# Side-chain swaps in a minibinder against ribonuclease VapC

The target is the ribonuclease VapC from Pseudomonadota, and the binder is a helical minibinder of 71 residues.

Target sequence: MRYLDTSILVAALTREPRTEDMQDWLARQDADSLRVSDWVLTEFSAALSMKVRMAILTPGERATVLGAFAALRESSLSTLPVSSMDYRTAAHFADAHTSGLRAGDALHLAIAYNHGLNLCSLDKTLVAAAEPLGVNATLL

Starting design: GKTVIEQMAEAKTLDELVAIALEGSKDDPDVSAKVEVMNQLRINAKETGQNEQNAKFAVYMALLAIFKEAQ

Predicted complex (target, then binder):
Amino acid sequence: MRYLDTSILVAALTREPRTEDMQDWLARQDADSLRVSDWVLTEFSAALSMKVRMAILTPGERATVLGAFAALRESSLSTLPVSSMDYRTAAHFADAHTSGLRAGDALHLAIAYNHGLNLCSLDKTLVAAAEPLGVNATLL
Amino acid sequence: GKTVIEQMAEAKTLDELVAIALEGSKDDPDVSAKVEVMNQLRINAKETGQNEQNAKFAVYMALLAIFKEAQ
């Protein structure tokens, strides 16, 4: 079972260098094998808002992408709630990591760890942080 | 013959993509209803002058998920 961070979904649903690769990768996965979390929903919305601020997307295009993301989640993704334990585990990871772990990244690691999932990400720094914390992770 | 998923992967425009999906879903009312939501996104994208490729990337992933779920 795989836990997807936000980078994969932003790449698959918007225009980025890895869009085609991520669309192909997602097409090969079994529909019931993929997890996201409520944290991913928040980060995805924030990432789209940033793209609108930078004039990479229009507000109408953001609405289209958000609608498509909702349909994708309904059909192919399981969305995990974020628990108090996930937040506490994330704090412990942030305390333990020597290279400065961003709070949002710590939360991804915590959710994957607490659910026994393989964290999949396009972010090399996040995946590199996983090994010393005992989190299984795959760079895509 | 190519599957609906294979045909959608080769579509070059949003109109072509959604046309393939509408035809591919016509015999399954549950899938057809979900594809029609994507058709409404297409219509709105055109009426509001959205970048076709930005809209197509998002709609393609949603349609892929819809047809994979139906398998």

Every structure and outcome here reflects a computed view of the interface, not a laboratory measurement.

The starting design rests mainly on its fourth helix. There, binder Met61 nestles among target Ala12, Leu13, Gln23 and Leu26, while binder Ala58, Ala62 and Ala65 face target Val65, Ala68 and Leu72. Binder Met38 and Leu41 add packing from helix 3, and binder Gln50, Asn51 and Asn54 form hydrogen bonds around target Glu61.

Each variant is built from and compared with the parent, meaning the best design so far.

## K34N/A62F/L64M

Binder Lys34, in helix 3, only grazes target Ser75. In helix 4, Ala62 and Leu64 lie against target Ala68 and Ala27. With all three swaps, binding is expected to fall far below the parent's.

The variant cannot be placed reliably on the target. A phenyl ring at position 62 may crowd the interface, but its effect is not isolated.

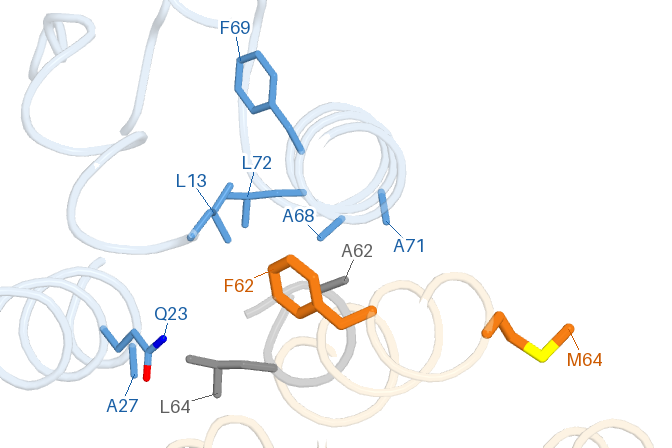
A62F and L64M near target Ala27, Ala68 and Leu72, with old side chains gray, new ones orange and target residues blue. Dashes in these pictures mark polar contacts in a single prediction; some don't hold up in repeat predictions, and the text doesn't count them.

## Q50H/I66F/K68W

The binder's loop residue Gln50 hydrogen-bonds to target Thr64 and the Gly60 backbone. In helix 4, Ile66 brushes target Ser75, and Lys68 bonds to the backbone of target Leu26, Ala27 and Gln29. After these swaps, predicted affinity is much lower.

No dependable binding arrangement emerges. Replacing two flexible hydrogen-bonding side chains with rings could be costly, though any of the swaps might be responsible.

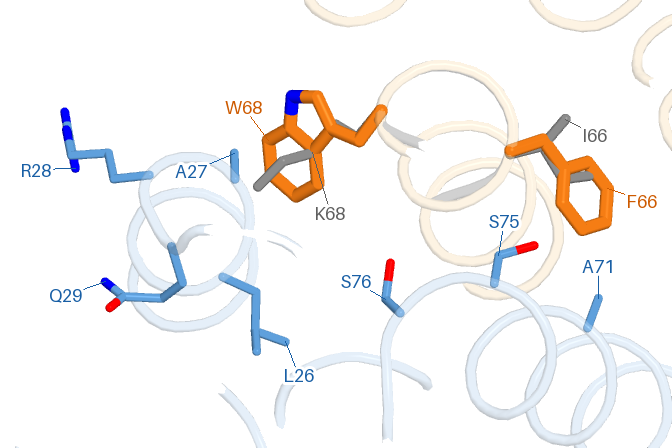
K68W and I66F, laid onto the parent's pose, near target Ala27, Gln29 and Ser75.

## N54F/M61R/K68R

Binder Asn54 touches target Leu57 and bonds to target Glu61, Met61 fills the patch around target Leu13, and Lys68 holds the target backbone. Set against the parent, this variant is far inferior in modelled binding.

Its position on the target is uncertain. Burying arginine's charge among mostly nonpolar residues is a plausible cause, although the accompanying swaps may contribute.

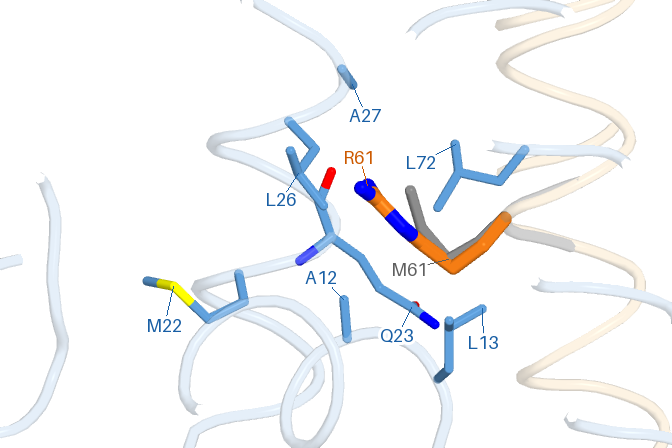
M61R, laid onto the parent's pose, among target Ala12, Leu13, Gln23 and Leu26.

## A62G

This swap removes the methyl group that binder Ala62 rests on target Ala68. Predicted affinity goes up, and the variant becomes the parent.

Gly62 only skims target Ala68 and Ala71. Binder Met61 now reaches target Leu72, while binder Lys68 loses its bond to target Leu26. Glycine usually destabilizes a helix, but here the spare room may let the two surfaces settle together more comfortably.

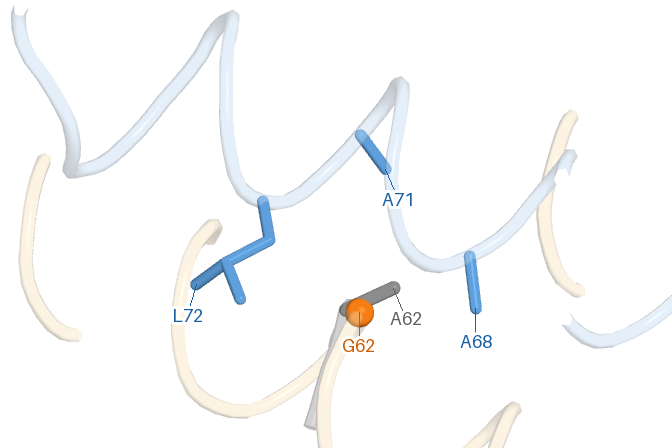
A62G opposite target Ala68, Ala71 and Leu72.

## K68R

Binder Lys68 now bonds to the backbone of target Ala27 and Gln29 and also leans on that alanine. The complex bearing K68R is predicted to be much looser, so lysine stays.

Arginine preserves both the charge and these contacts. Elsewhere, binder Met61 loses target Leu72 and binder Gln50 gains packing on target Gly60. These small shifts do not readily explain so large a drop.

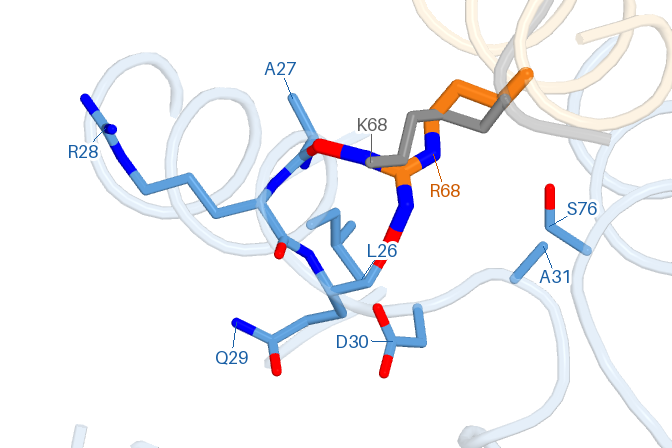
K68R beside target Ala27, Arg28 and Gln29.

## F57D

Binder Phe57, in helix 4, lays its ring against target Arg15, Thr19 and Glu20, while its backbone bonds to target Gln23. With aspartate there, binding is expected to increase greatly, and F57D joins the parent.

Asp57 forms a salt bridge with target Arg15 and a hydrogen bond with target Gln23. This part of the target is polar, so a carboxylate that complements its charge and hydrogen-bond donors probably suits it better than an oily ring.

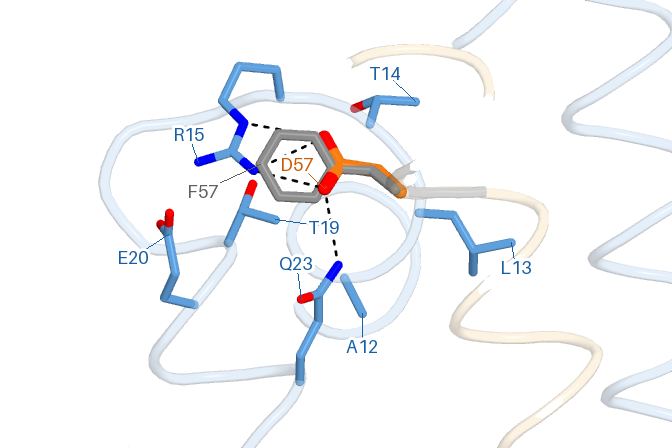
F57D near target Arg15, Thr19, Glu20 and Gln23.

## S25A

Binder Ser25 sits in helix 2 and has no lasting contact with the target. After S25A, computed affinity is about the same, and the parent is retained.

Alanine makes no steady contact either, so the lost hydroxyl presumably matters little to the interface.

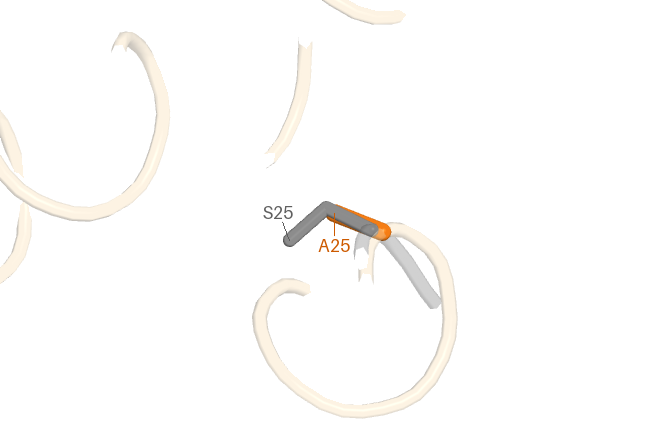
S25A, with no target residue close enough to be drawn.

## V59I/A65G/E69A

Along binder helix 4, Val59 grazes target Ala68, Ala65 meets target Leu72 and Ser76, and Glu69 hydrogen-bonds to target Ser75. Compared with the parent, the variant is superior in predicted binding, and all three swaps are carried forward.

Ile59 reaches target Thr64, which binder Leu41 lets go. Gly65 keeps a backbone bond to target Ser76 but gives up the leucine contact, and Ala69 rests on target Ser75 without a hydrogen bond. Trimming one end of the helix while adding bulk nearer the middle may improve the fit, but no single swap can take the credit.

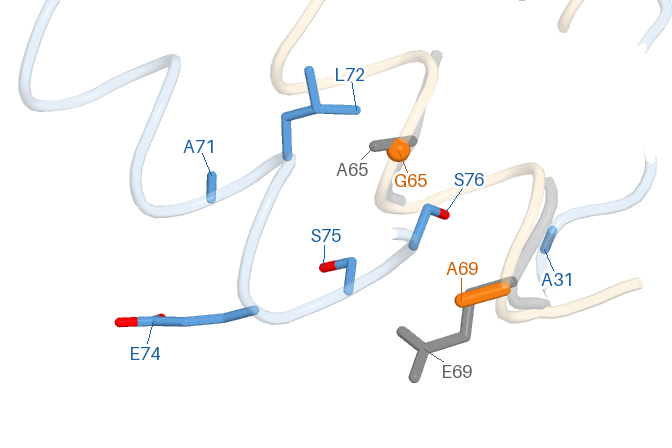
A65G and E69A facing target Leu72, Ser75 and Ser76.

## G62Y

Binder Gly62 lies just within reach of target Ala68, Ala71 and Leu72. The modelled complex with tyrosine here is likely looser, so glycine remains.

Tyr62 presses on target Gly67, Ala68 and Ala71 and bonds to the Gly67 backbone. However, binder Met38 and Leu41 lose their hold on those same residues. The ring seems to gain its contacts at the expense of helix 3, consistent with a preference for a small residue here.

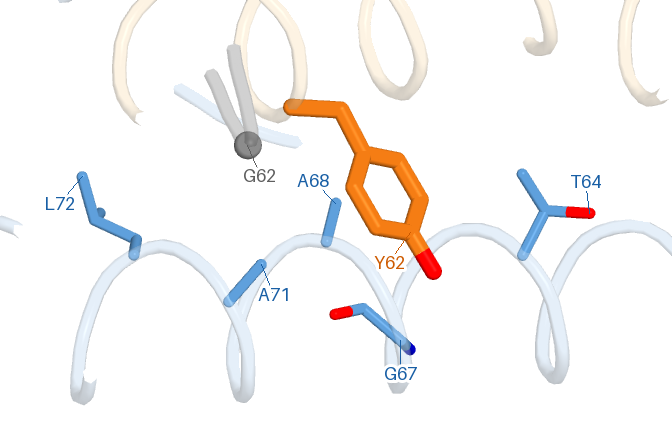
G62Y against target Gly67, Ala68 and Ala71.

## N51L/M61A/L64I

The binder's loop residue Asn51 bonds through its backbone to target Glu61. Binder Met61 occupies the patch around target Leu13, and Leu64 covers target Leu26 and Ala27. Predicted affinity stays flat with these swaps, which are not kept.

Leu51 retains the backbone bond. Ala61 touches only target Leu13, but Ile64 extends to target Gln23, and binder Leu41 picks up target Thr64 and Ala68. Such gains may offset the loss of methionine, or its reach may matter less than it appears.

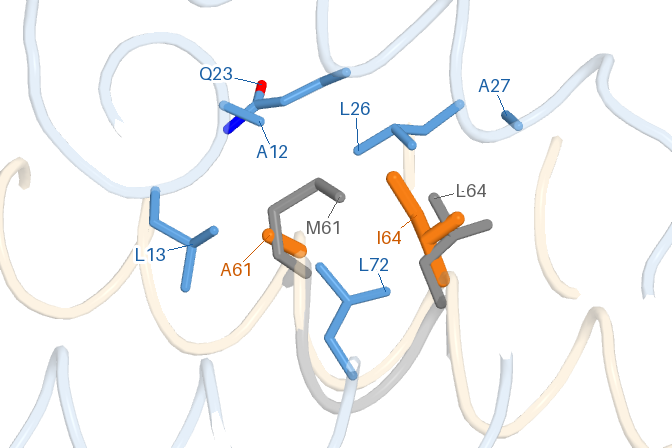
M61A and L64I near target Leu13, Gln23, Leu26 and Ala27.

## L41K

Binder Leu41 rests against target Gly67 from helix 3. With lysine in its place, binding is expected to stay level, and the parent stands.

Lys41 makes the same contact, although binder Met38 loses target Ala68. Lysine's hydrocarbon stem can probably substitute for leucine on this shallow surface.

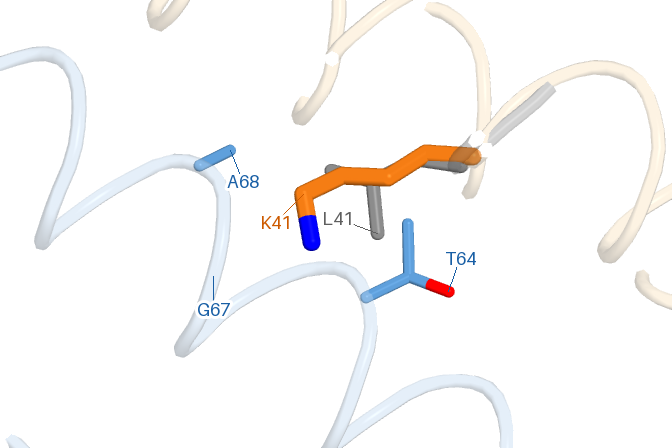
L41K beside target Thr64, Gly67 and Ala68.

## Q50M/I59V/K68R

Binder Gln50 bonds to target Gly60 and Thr64, Ile59 touches that threonine, and Lys68 bonds to the backbone of target Ala27 and Gln29. After these swaps, predicted affinity is lower, and the variant is set aside.

Met50 lies on target Glu61 and Thr64 without hydrogen bonds, and Val59 no longer reaches the threonine. Arg68 bonds to the backbone of target Gln29 and Asp30. A weaker hold around target Thr64 is a reasonable explanation, but the three effects cannot be separated.

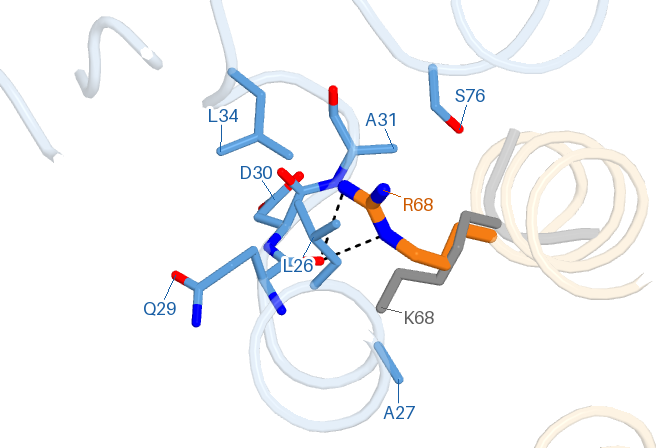
K68R near target Ala27, Gln29, Asp30 and Ala31.

## L64V

Binder Leu64 spans target Leu26 and Ala27. In modelled binding, the valine variant is indistinguishable from the parent, which is retained.

The shorter Val64 keeps only target Ala27, against which binder Lys68 now also settles. The contact with target Leu26 appears dispensable.

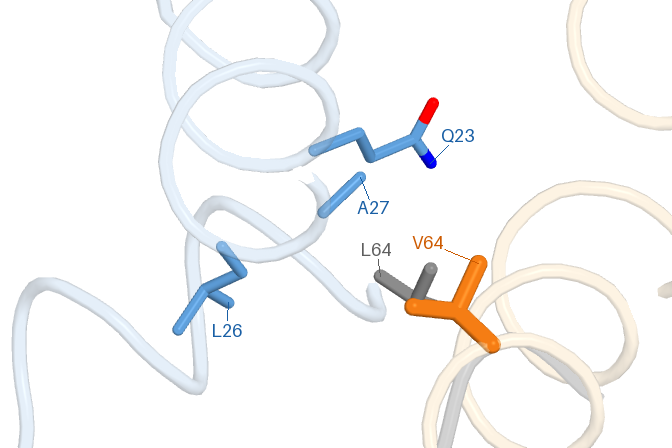
L64V opposite target Gln23, Leu26 and Ala27.

## M38L

Binder Met38, in helix 3, lies across target Ala68 and Ala71. The complex bearing M38L is predicted to be about as tight as before, so methionine stays.

Leu38 touches only target Ala68, while the backbones of binder Gly65 and Ile66 gain bonds to target Ser75. Either nonpolar side chain seems adequate for this alanine-lined surface.

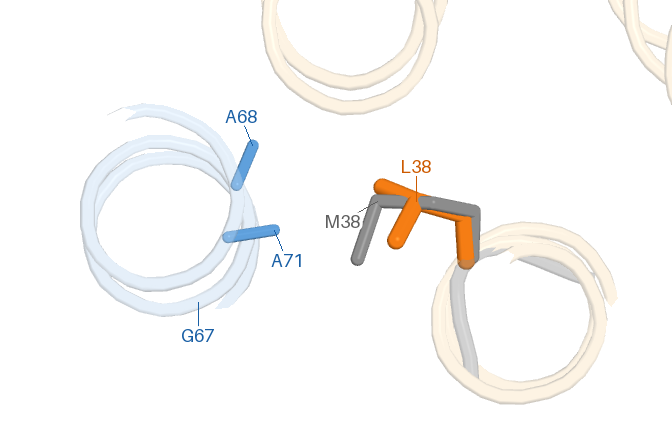
M38L beside target Gly67, Ala68 and Ala71.

## Q50W

Binder Gln50 leans on target Glu61 and hydrogen-bonds to target Thr64 and the Gly60 backbone. With tryptophan there, binding is expected to decrease, and the swap is dropped.

Trp50 makes neither bond and hardly reaches target Glu61, though binder Leu41 regains target Thr64. Because the swap is made alone, it suggests that glutamine's amide supplies something that bulk cannot replace.

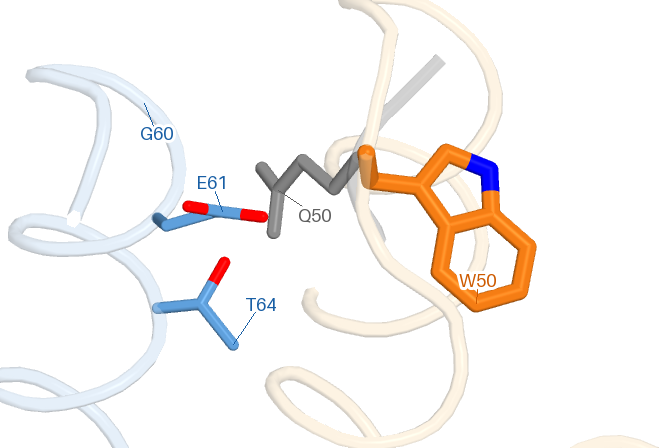
Q50W near target Gly60, Glu61 and Thr64.

## S32A

Binder Ser32 belongs to helix 3 but makes no persistent target contact. For S32A, predicted affinity holds steady, leaving the parent unchanged.

Ala32 also stays clear of the target, which probably explains the tolerance. Binder Leu41 adds a contact with target Thr64 without evident benefit.

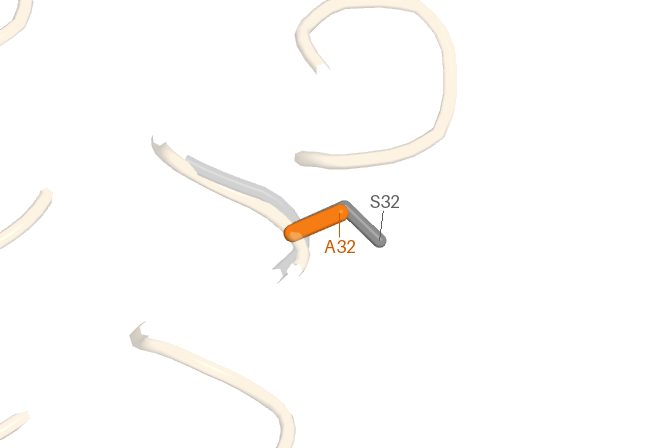
S32A, with no target residue near enough to show.

## M38E/N54H/K68E

Binder Met38 covers target Ala68 and Ala71, Asn54 bonds to target Glu61, and Lys68 bonds to the backbone of target Ala27 and Gln29. Set against the parent, this variant is far inferior in predicted binding and is discarded.

The complex is too uncertain to assign contacts. Glutamate cannot donate lysine's hydrogen bonds to backbone carbonyls, and at position 38 it would put charge against a nonpolar surface. Both may contribute, as may the histidine.

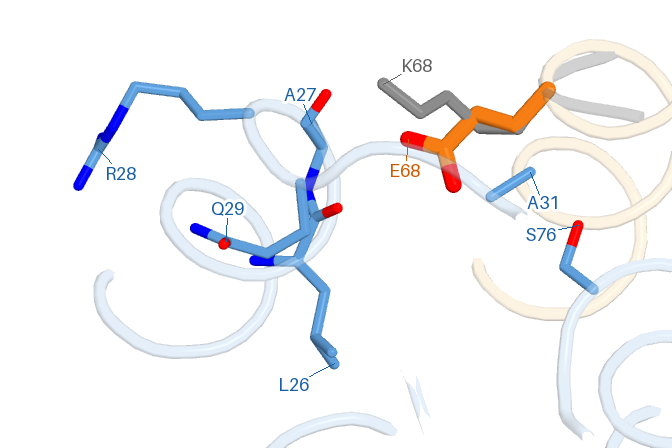
K68E, laid onto the parent's pose, near target Ala27, Arg28 and Gln29.

## K68R on the current parent

Binder Lys68 still bonds to the backbone of target Ala27 and Gln29, but the parent has gained F57D/V59I/A65G/E69A since this swap was made alone. After K68R, computed affinity is about the same, and lysine is kept.

Arg68 bonds to the backbone of target Ala27 and lies against target Ala27 and Ala31. Its earlier predicted cost was large, so a swap's effect can depend on the surrounding sequence. The contacts do not show why.

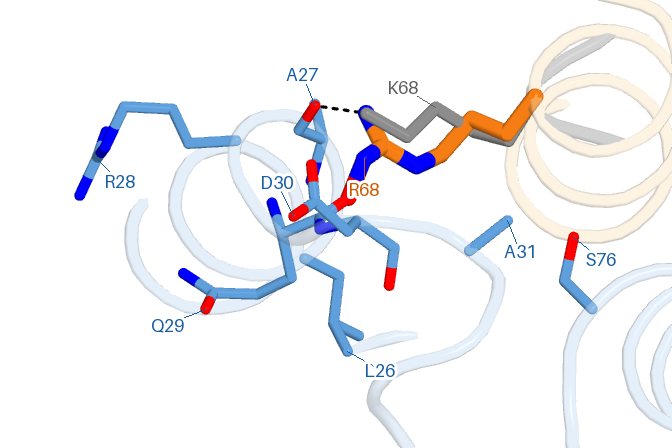
K68R beside target Ala27, Gln29 and Ala31.

## F57D/V59I/A62G/A65G/E69A

The best design overall carries these five swaps, all in helix 4. It is predicted to bind far better than the start, and its interface is modelled with confidence.

Final design: GKTVIEQMAEAKTLDELVAIALEGSKDDPDVSAKVEVMNQLRINAKETGQNEQNAKDAIYMGLLGIFKAAQ

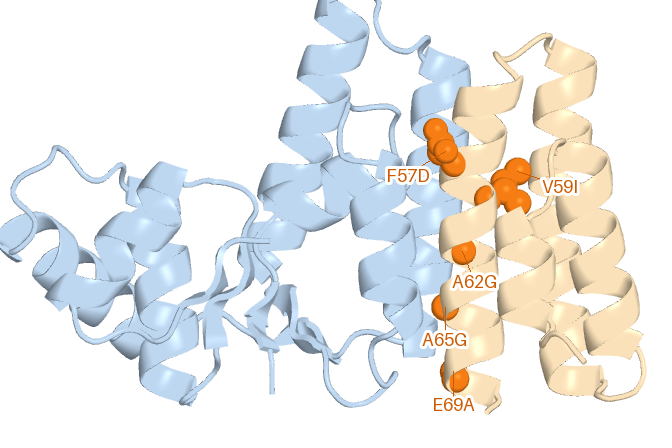
The whole final complex, with the target pale blue, the binder pale orange and side chains that differ from the start as orange spheres.

## What VapC wants from a binder

The predictions favor a helix with polar anchors and small residues where it passes target Ala68 through Ser76. The clearest preferences are aspartate at binder position 57, paired with target Arg15 and Gln23, and glycine at 62. Binder Ile59, Gly65 and Ala69 are favored as a group.

Hydrogen bonding argues for glutamine at binder position 50, and lysine is the safer choice at 68, where arginine is at best neutral. Binder Asn54 and Met61 also line the interface, but neither is changed alone, and alanine at 61 is tolerated in one combination. There is latitude at binder positions 38, 41 and 64 for side chains that retain some hydrocarbon contact, and positions 25 and 32 accept alanine.

The predictions disfavor bulky rings at binder positions 50 and 62. With less certainty, since the evidence comes from combined swaps, they also argue against charge at 38 or 61 and an acidic residue at 68.